A nanobody against the flagellar assembly factor FliW

Our target is FliW from Acidobacteriota, possibly a single domain of the protein: MIKVPSITFGDIEIDDHKVYQFDKGIPGLRGIHKYAIVEAEDTEPVKWLQALEPPYITLMMLDPAIVDSDYSVNLTDEHLKILGNPTMQEVFLMVLIVVPEDAHNMTANLLAPLVFNLAARKALQVVVEGSPEMLRVKVIKD

Our starting nanobody is: QVQLQESGGGLVQAGGSLRLSCAASGSTSFINGMGWYRQAPGKQREFVAISKIRNRIYAGSVKGRFTISRDNAKNTVYLQMNSLEPEDTAVYYCNVNVGGDEYWGQGTQVTVSA

Residues are numbered sequentially along each chain, with no antibody numbering scheme. Every structure and outcome here comes from computational assessment of the interface, and none from experiment.

The site on FliW includes a strand from Val73 to Leu75, a loop carrying Met88 and Gln89, and another strand from Val91 to Leu93, with Asp63 and Ala65 nearby. The nanobody runs its CDR2 alongside the first strand, pairing backbone with backbone. Residues from all three CDRs and the framework gather around the loop. Each variant is built on the best design so far, which we call the parent sequence.

1. We begin with valine in place of Asn55, a CDR2 residue that rests against the target's Leu93. In silico, the variant underperforms the parent sequence by a wide margin, and we keep asparagine. No reliable bound structure emerges. A hydrophobic side chain might seem a natural neighbour for leucine, so the original contact does not explain this. Perhaps the position needs a polar amide, or dislikes branching close to the backbone.

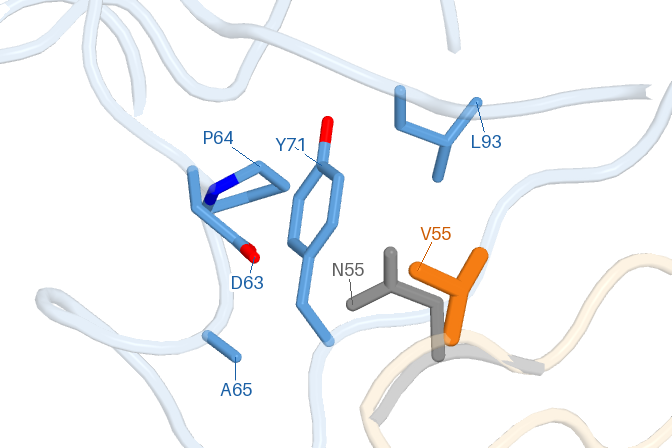
Valine in place of Asn55, overlaid on the parent pose near target Asp63 and Leu93, with the old side chain gray, the new one orange and target residues blue. Here and below, any dashes link polar atoms that lie close in one sampled model; a bond that most other predictions lack is treated as absent in the text.

2. Next, leucine goes in place of both Gly33 and Tyr58. Gly33, in CDR1, hydrogen-bonds through its backbone to the target's Gln89. Tyr58, in CDR2, lies against Ser72 and Asn74 and pairs its backbone with Val73 and Leu75. This variant underperforms in silico and is set aside. Leu58 keeps the pairing but loses the ring's packing, while Leu33 touches Gln89 without the hydrogen bond. Around Gln89, the nanobody's Ile50 and Asn95 lose their contacts and Asn97 gains a hydrogen bond. The missing ring or crowding at Gln89 could each be responsible.

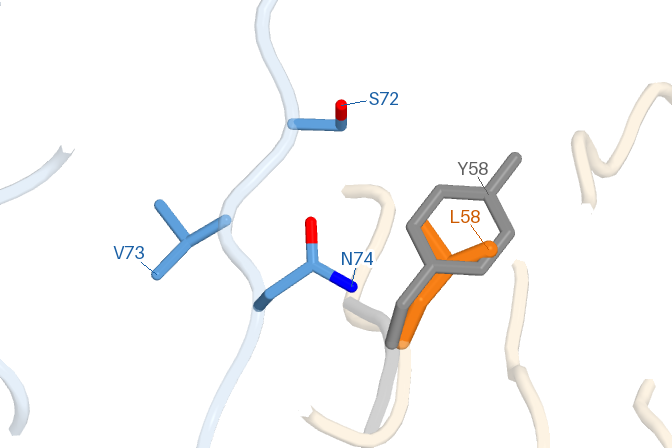
Leucine in place of Tyr58, beside target Ser72, Val73 and Asn74.

3. Now we put leucine in place of Ile50, glutamine in place of Lys52 and leucine in place of Arg54, all in CDR2. Ile50 contacts the target's Met88 and Gln89. Lys52 touches Gln89 and hydrogen-bonds to the backbone of Met88, Gln89 and Val91. Arg54 forms a salt bridge with Asp63 and leans on Ala65. The variant badly underperforms in silico, with no trustworthy placement on FliW. Glutamine probably cannot match lysine's charged tip among backbone carbonyls, and leucine cannot form a salt bridge, but we cannot separate the effects.

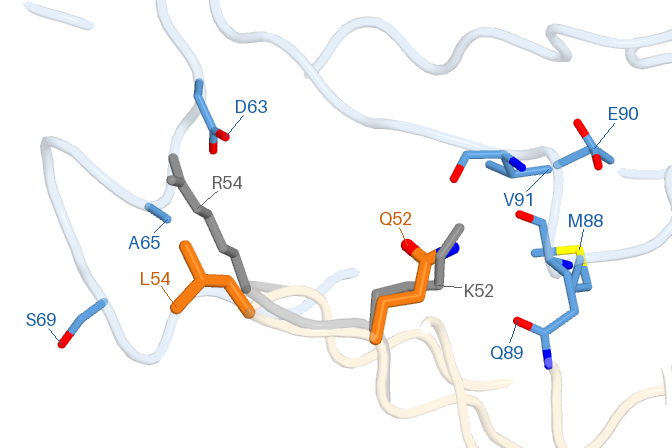
Leucine in place of Arg54 and glutamine in place of Lys52, overlaid on the parent pose near target Asp63, Ala65, Gln89 and Val91.

4. Here we have lysine in place of Arg56, valine in place of Ile57 and aspartate in place of Glu102. Arg56 engages the target's Asp70 through packing, a salt bridge and a hydrogen bond, and pairs its backbone with Val73. Ile57 sits among Leu75, Met88 and Leu93, and Glu102, in CDR3, touches Gln89. Conservative as the swaps are, the variant underperforms severely in silico and its binding mode is unresolved. Valine may underfill the hydrophobic patch, though no swap is tested alone.

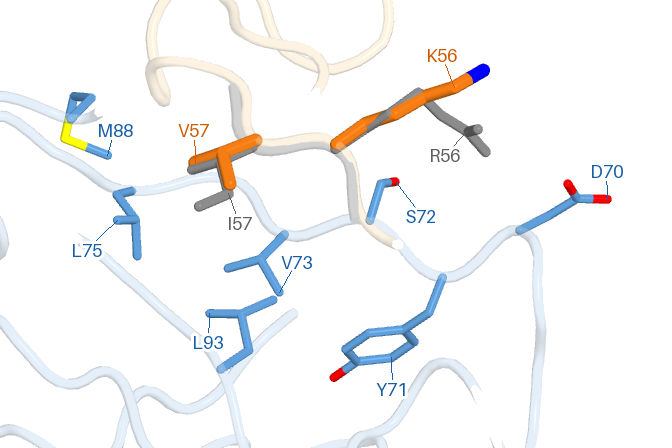
Valine in place of Ile57 and lysine in place of Arg56, overlaid on the parent pose near target Asp70, Leu75, Met88 and Leu93.

5. We try serine in place of Asn55, glutamate in place of Tyr58 and threonine in place of Asn95. The old residues meet, respectively, the target's Leu93, the strand around Asn74, and Gln89, to which Asn95 hydrogen-bonds from CDR3. The result heavily underperforms the parent sequence in silico, and the model cannot dock it with confidence. Small hydroxyl side chains may lack the reach of the amides, and glutamate offers no flat ring to lay on the strand.

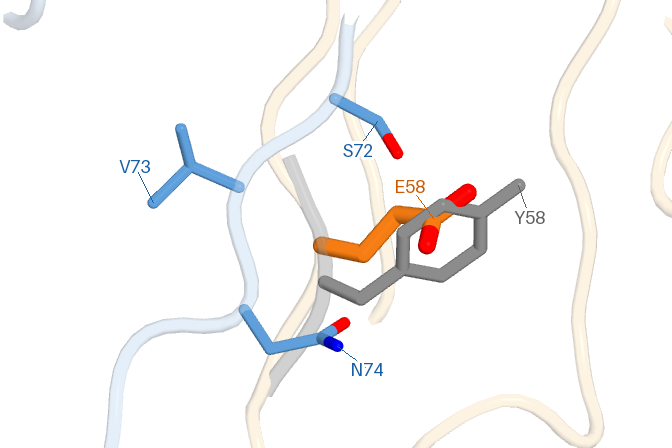
Glutamate in place of Tyr58, beside target Ser72, Val73 and Asn74.

6. This variant has leucine in place of Lys52, glycine in place of Asn55 and proline in place of Arg56. The old residues address the target backbone around Gln89, then Leu93, then Asp70 and Val73. It underperforms by a long way in silico, yielding no credible complex. Leucine cannot supply lysine's hydrogen bonds, glycine loosens the loop, and proline has no backbone NH for strand pairing. Any of these might be enough.

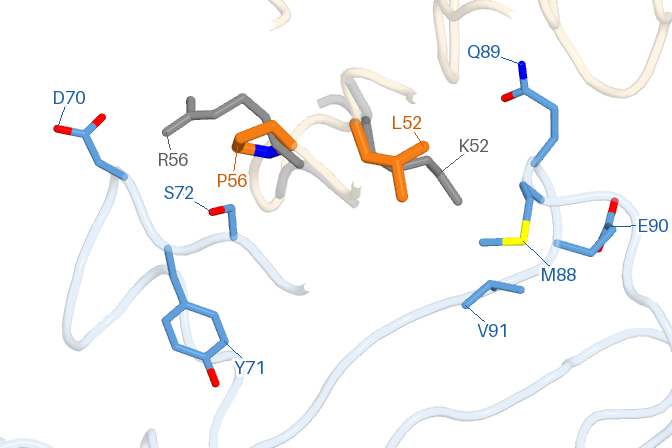
Leucine in place of Lys52 and proline in place of Arg56, overlaid on the parent pose near target Asp70, Ser72, Gln89 and Val91.

7. Along the paired strand, we put phenylalanine in place of Tyr58 and glutamate in place of Ala59. The tyrosine covers the target's Ser72 and Asn74, and the alanine's backbone hydrogen-bonds to Asn74. In silico this greatly underperforms, leaving the pose uncertain. Phenylalanine retains the ring, so we might suspect the added bulk and charge at 59, not far from the target's Asp77. The lost hydroxyl could also matter.

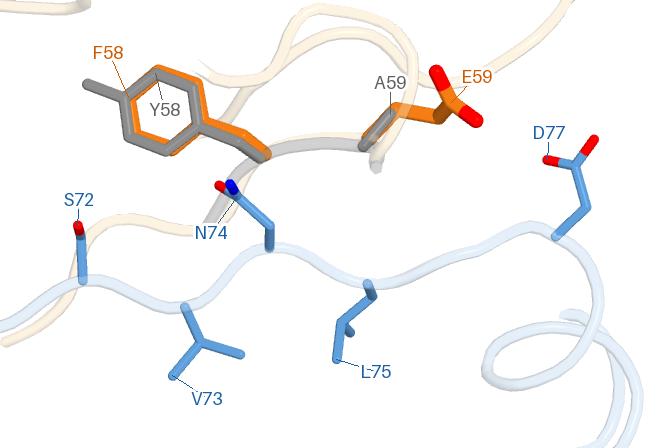
Phenylalanine in place of Tyr58 and glutamate in place of Ala59, beside target Ser72, Asn74, Leu75 and Asp77.

8. Arginine now goes in place of Gly33, whose backbone meets the target's Gln89, with glutamate in place of Tyr58 over Ser72 and Asn74. The pair sharply underperforms in silico, and no dependable interface is predicted. Both variants with glutamate at 58 have fared poorly, as have both with a bulky residue at 33. There may be little room beside Gln89, but the two explanations remain entangled.

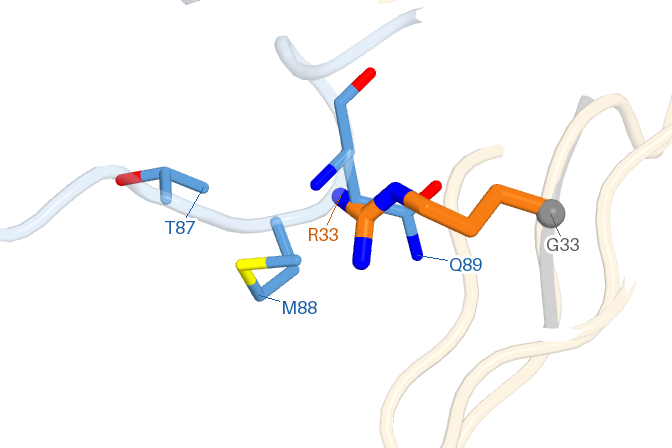
Arginine in place of Gly33, overlaid on the parent pose near target Thr87, Met88 and Gln89.

9. We take aspartate in place of Arg54, histidine in place of Tyr58 and alanine in place of Glu102. These positions contact the target's Asp63 and Ala65, the paired strand, and Gln89. The variant underperforms drastically in silico and finds no convincing pose, so the starting design is still the parent sequence. Aspartate would put like charges where a salt bridge stood, a plausible cost, although the smaller ring and the shortened CDR3 side chain may contribute.

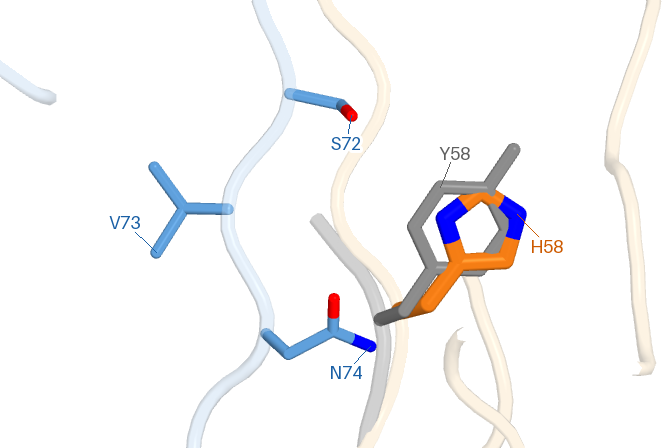
Histidine in place of Tyr58, overlaid on the parent pose near target Ser72, Val73 and Asn74.

10. In CDR3, we put tryptophan in place of Asn97, which touches the target's Gln89, and glutamate in place of Asp101, which has no lasting contact with FliW. This variant outperforms in silico and becomes the parent sequence, carrying both swaps. Trp97 spreads across Gln89 and Glu90, while the nanobody's Lys52 and Glu102 stop packing against Gln89. Glu101 still makes no steady contact. The broader nonpolar surface at 97 is the likelier cause, though it is not isolated.

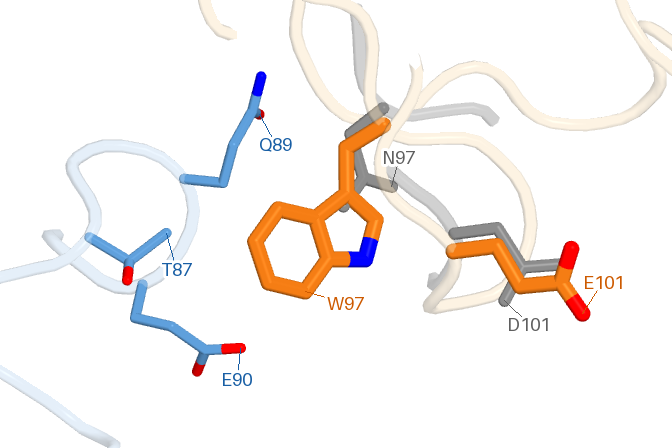
Tryptophan in place of Asn97 and glutamate in place of Asp101, with target Thr87, Gln89 and Glu90.

11. Next come valine in place of Thr28, lysine in place of Arg56 and leucine in place of Trp97. Thr28, in CDR1, has no regular target contact. Arg56 holds the target's Asp70 and pairs with Val73, and Trp97 covers Gln89 and Glu90. The combination outperforms the parent sequence in silico, and all three swaps go forward. Val28 likewise lacks a steady partner. Lys56 gives up Asp70, rests on Ser72 and keeps the backbone pairing. Leu97 contacts only Gln89, which the nanobody's Glu102 touches again. These contacts do not readily explain the gain. They do suggest that the Asp70 salt bridge is dispensable, and that lysine was probably not the main problem in variant 4.

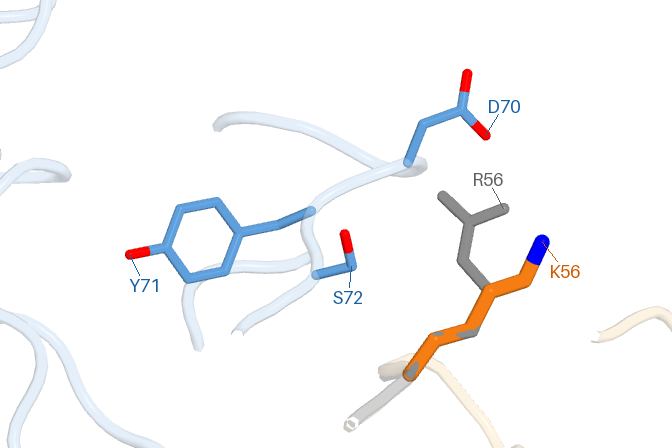
Lysine in place of Arg56, beside target Asp70, Tyr71 and Ser72.

12. We put aspartate in place of Gly33, isoleucine in place of Arg54 and serine in place of Asn95. Gly33 and Asn95 both hydrogen-bond to the target's Gln89, while Arg54, in this parent, only leans on Ala65. In silico the variant underperforms steeply, without a well-defined complex. Disturbing Gln89 from two sides is a reasonable explanation, as is losing the positive charge near Asp63.

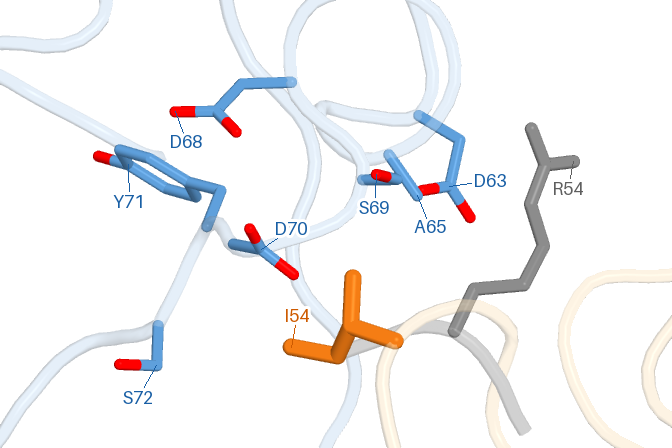
Isoleucine in place of Arg54, with target Asp63, Ala65 and the stretch from Asp68 to Ser72.

13. Here isoleucine stands in place of Asn55, next to the target's Leu93, and leucine in place of Asn95, a hydrogen-bond partner of Gln89. The variant underperforms by a large margin in silico, and its placement is unreliable. Leucine cannot make that hydrogen bond. Isoleucine echoes the valine of variant 1, again hinting that a branched hydrocarbon does not suit position 55.

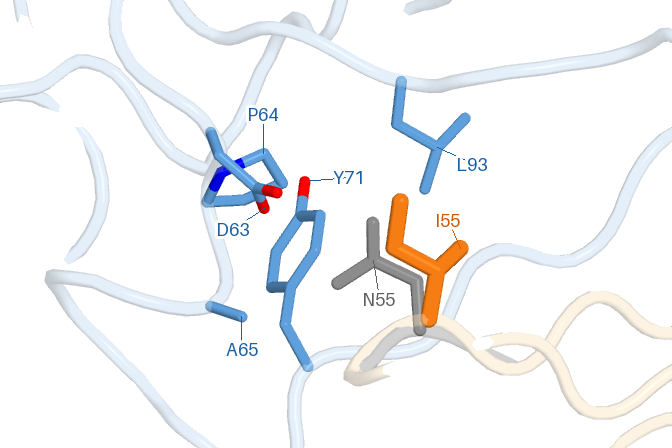
Isoleucine in place of Asn55, overlaid on the parent pose near target Asp63, Tyr71 and Leu93.

14. We try aspartate in place of Asn55, phenylalanine in place of Ile57 and tyrosine in place of Glu102. Asn55 touches the target's Leu93, Ile57 now nestles among Leu75, Met88, Val91 and Leu93, and Glu102 meets Gln89. This one underperforms very strongly in silico, giving no pose we can trust. Aspartate may be repelled by the target's Asp63, and phenylalanine may overfill the hydrophobic patch. Tyrosine's share is unknown.

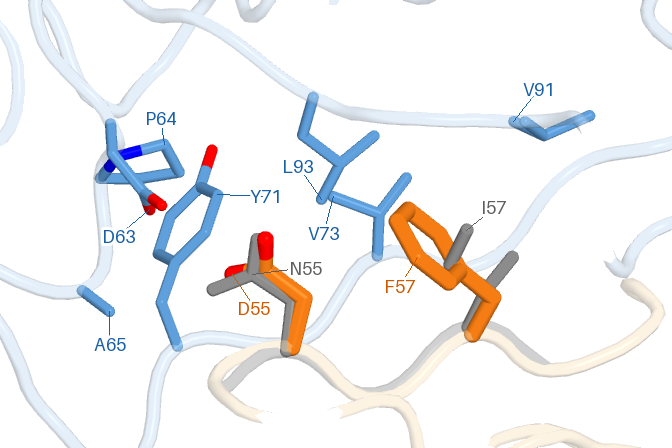
Phenylalanine in place of Ile57 and aspartate in place of Asn55, overlaid on the parent pose near target Asp63, Val91 and Leu93.

15. Now we make a single swap, glutamine in place of Asn55, whose only partner is the target's Leu93. The variant outperforms the parent sequence in silico, and we keep it. Gln55 still touches Leu93, now hydrogen-bonds to its backbone, and also packs against and hydrogen-bonds to Asp63. The extra methylene appears to bring the amide within reach of both. A preference for a neutral amide would also fit the poor showing of variants with valine, isoleucine, serine, glycine or aspartate here.

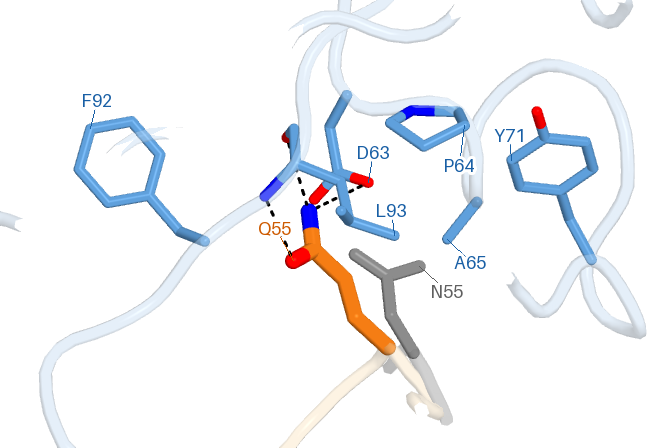
Glutamine in place of Asn55, among target Asp63, Tyr71, Phe92 and Leu93.

Variant 15 is our best design: QVQLQESGGGLVQAGGSLRLSCAASGSVSFINGMGWYRQAPGKQREFVAISKIRQKIYAGSVKGRFTISRDNAKNTVYLQMNSLEPEDTAVYYCNVLVGGEEYWGQGTQVTVSA

It differs from the start at Val28, Gln55, Lys56, Leu97 and Glu101. It far outperforms the starting nanobody in silico, and its interface is predicted with confidence.

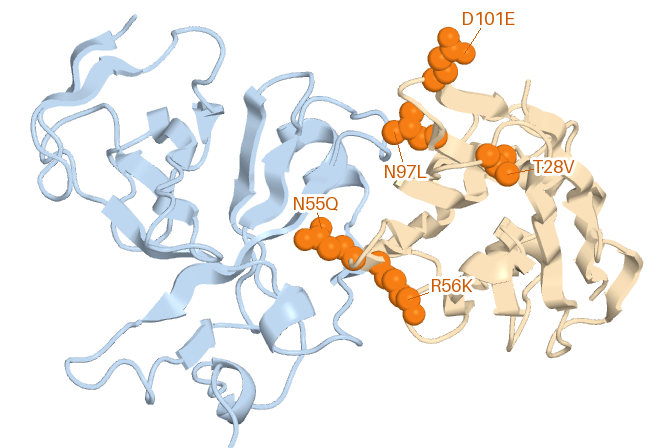
The final complex, with FliW pale blue, the nanobody pale orange and the side chains that differ from the start as orange spheres.

So what does FliW want from a binder? The predictions favor a backbone, nanobody residues 56 to 60, that pairs with the target's Val73 to Leu75. They favor isoleucine at 57 in the hydrophobic patch and tyrosine at 58 over Ser72 and Asn74. The target's Met88 is cradled by the nanobody's Tyr37, Phe47 and Ile50, and its Glu129 forms a salt bridge with Lys63.

Around the target's Gln89, the models favor glycine at 33, lysine at 52 for the backbone carbonyls, asparagine at 95 and a nonpolar residue at 97. Near Asp63, they favor arginine at 54 for a salt bridge and glutamine at 55, the only gain traced to a single swap.

They argue against branched hydrophobic or acidic residues at 55, losing the positive charge at 52 or 54, proline in the paired strand, resizing 57, replacing Tyr58 and adding a side chain at 33. Apart from valine at 55, those cautions rest on swaps made together, so we hold them more loosely.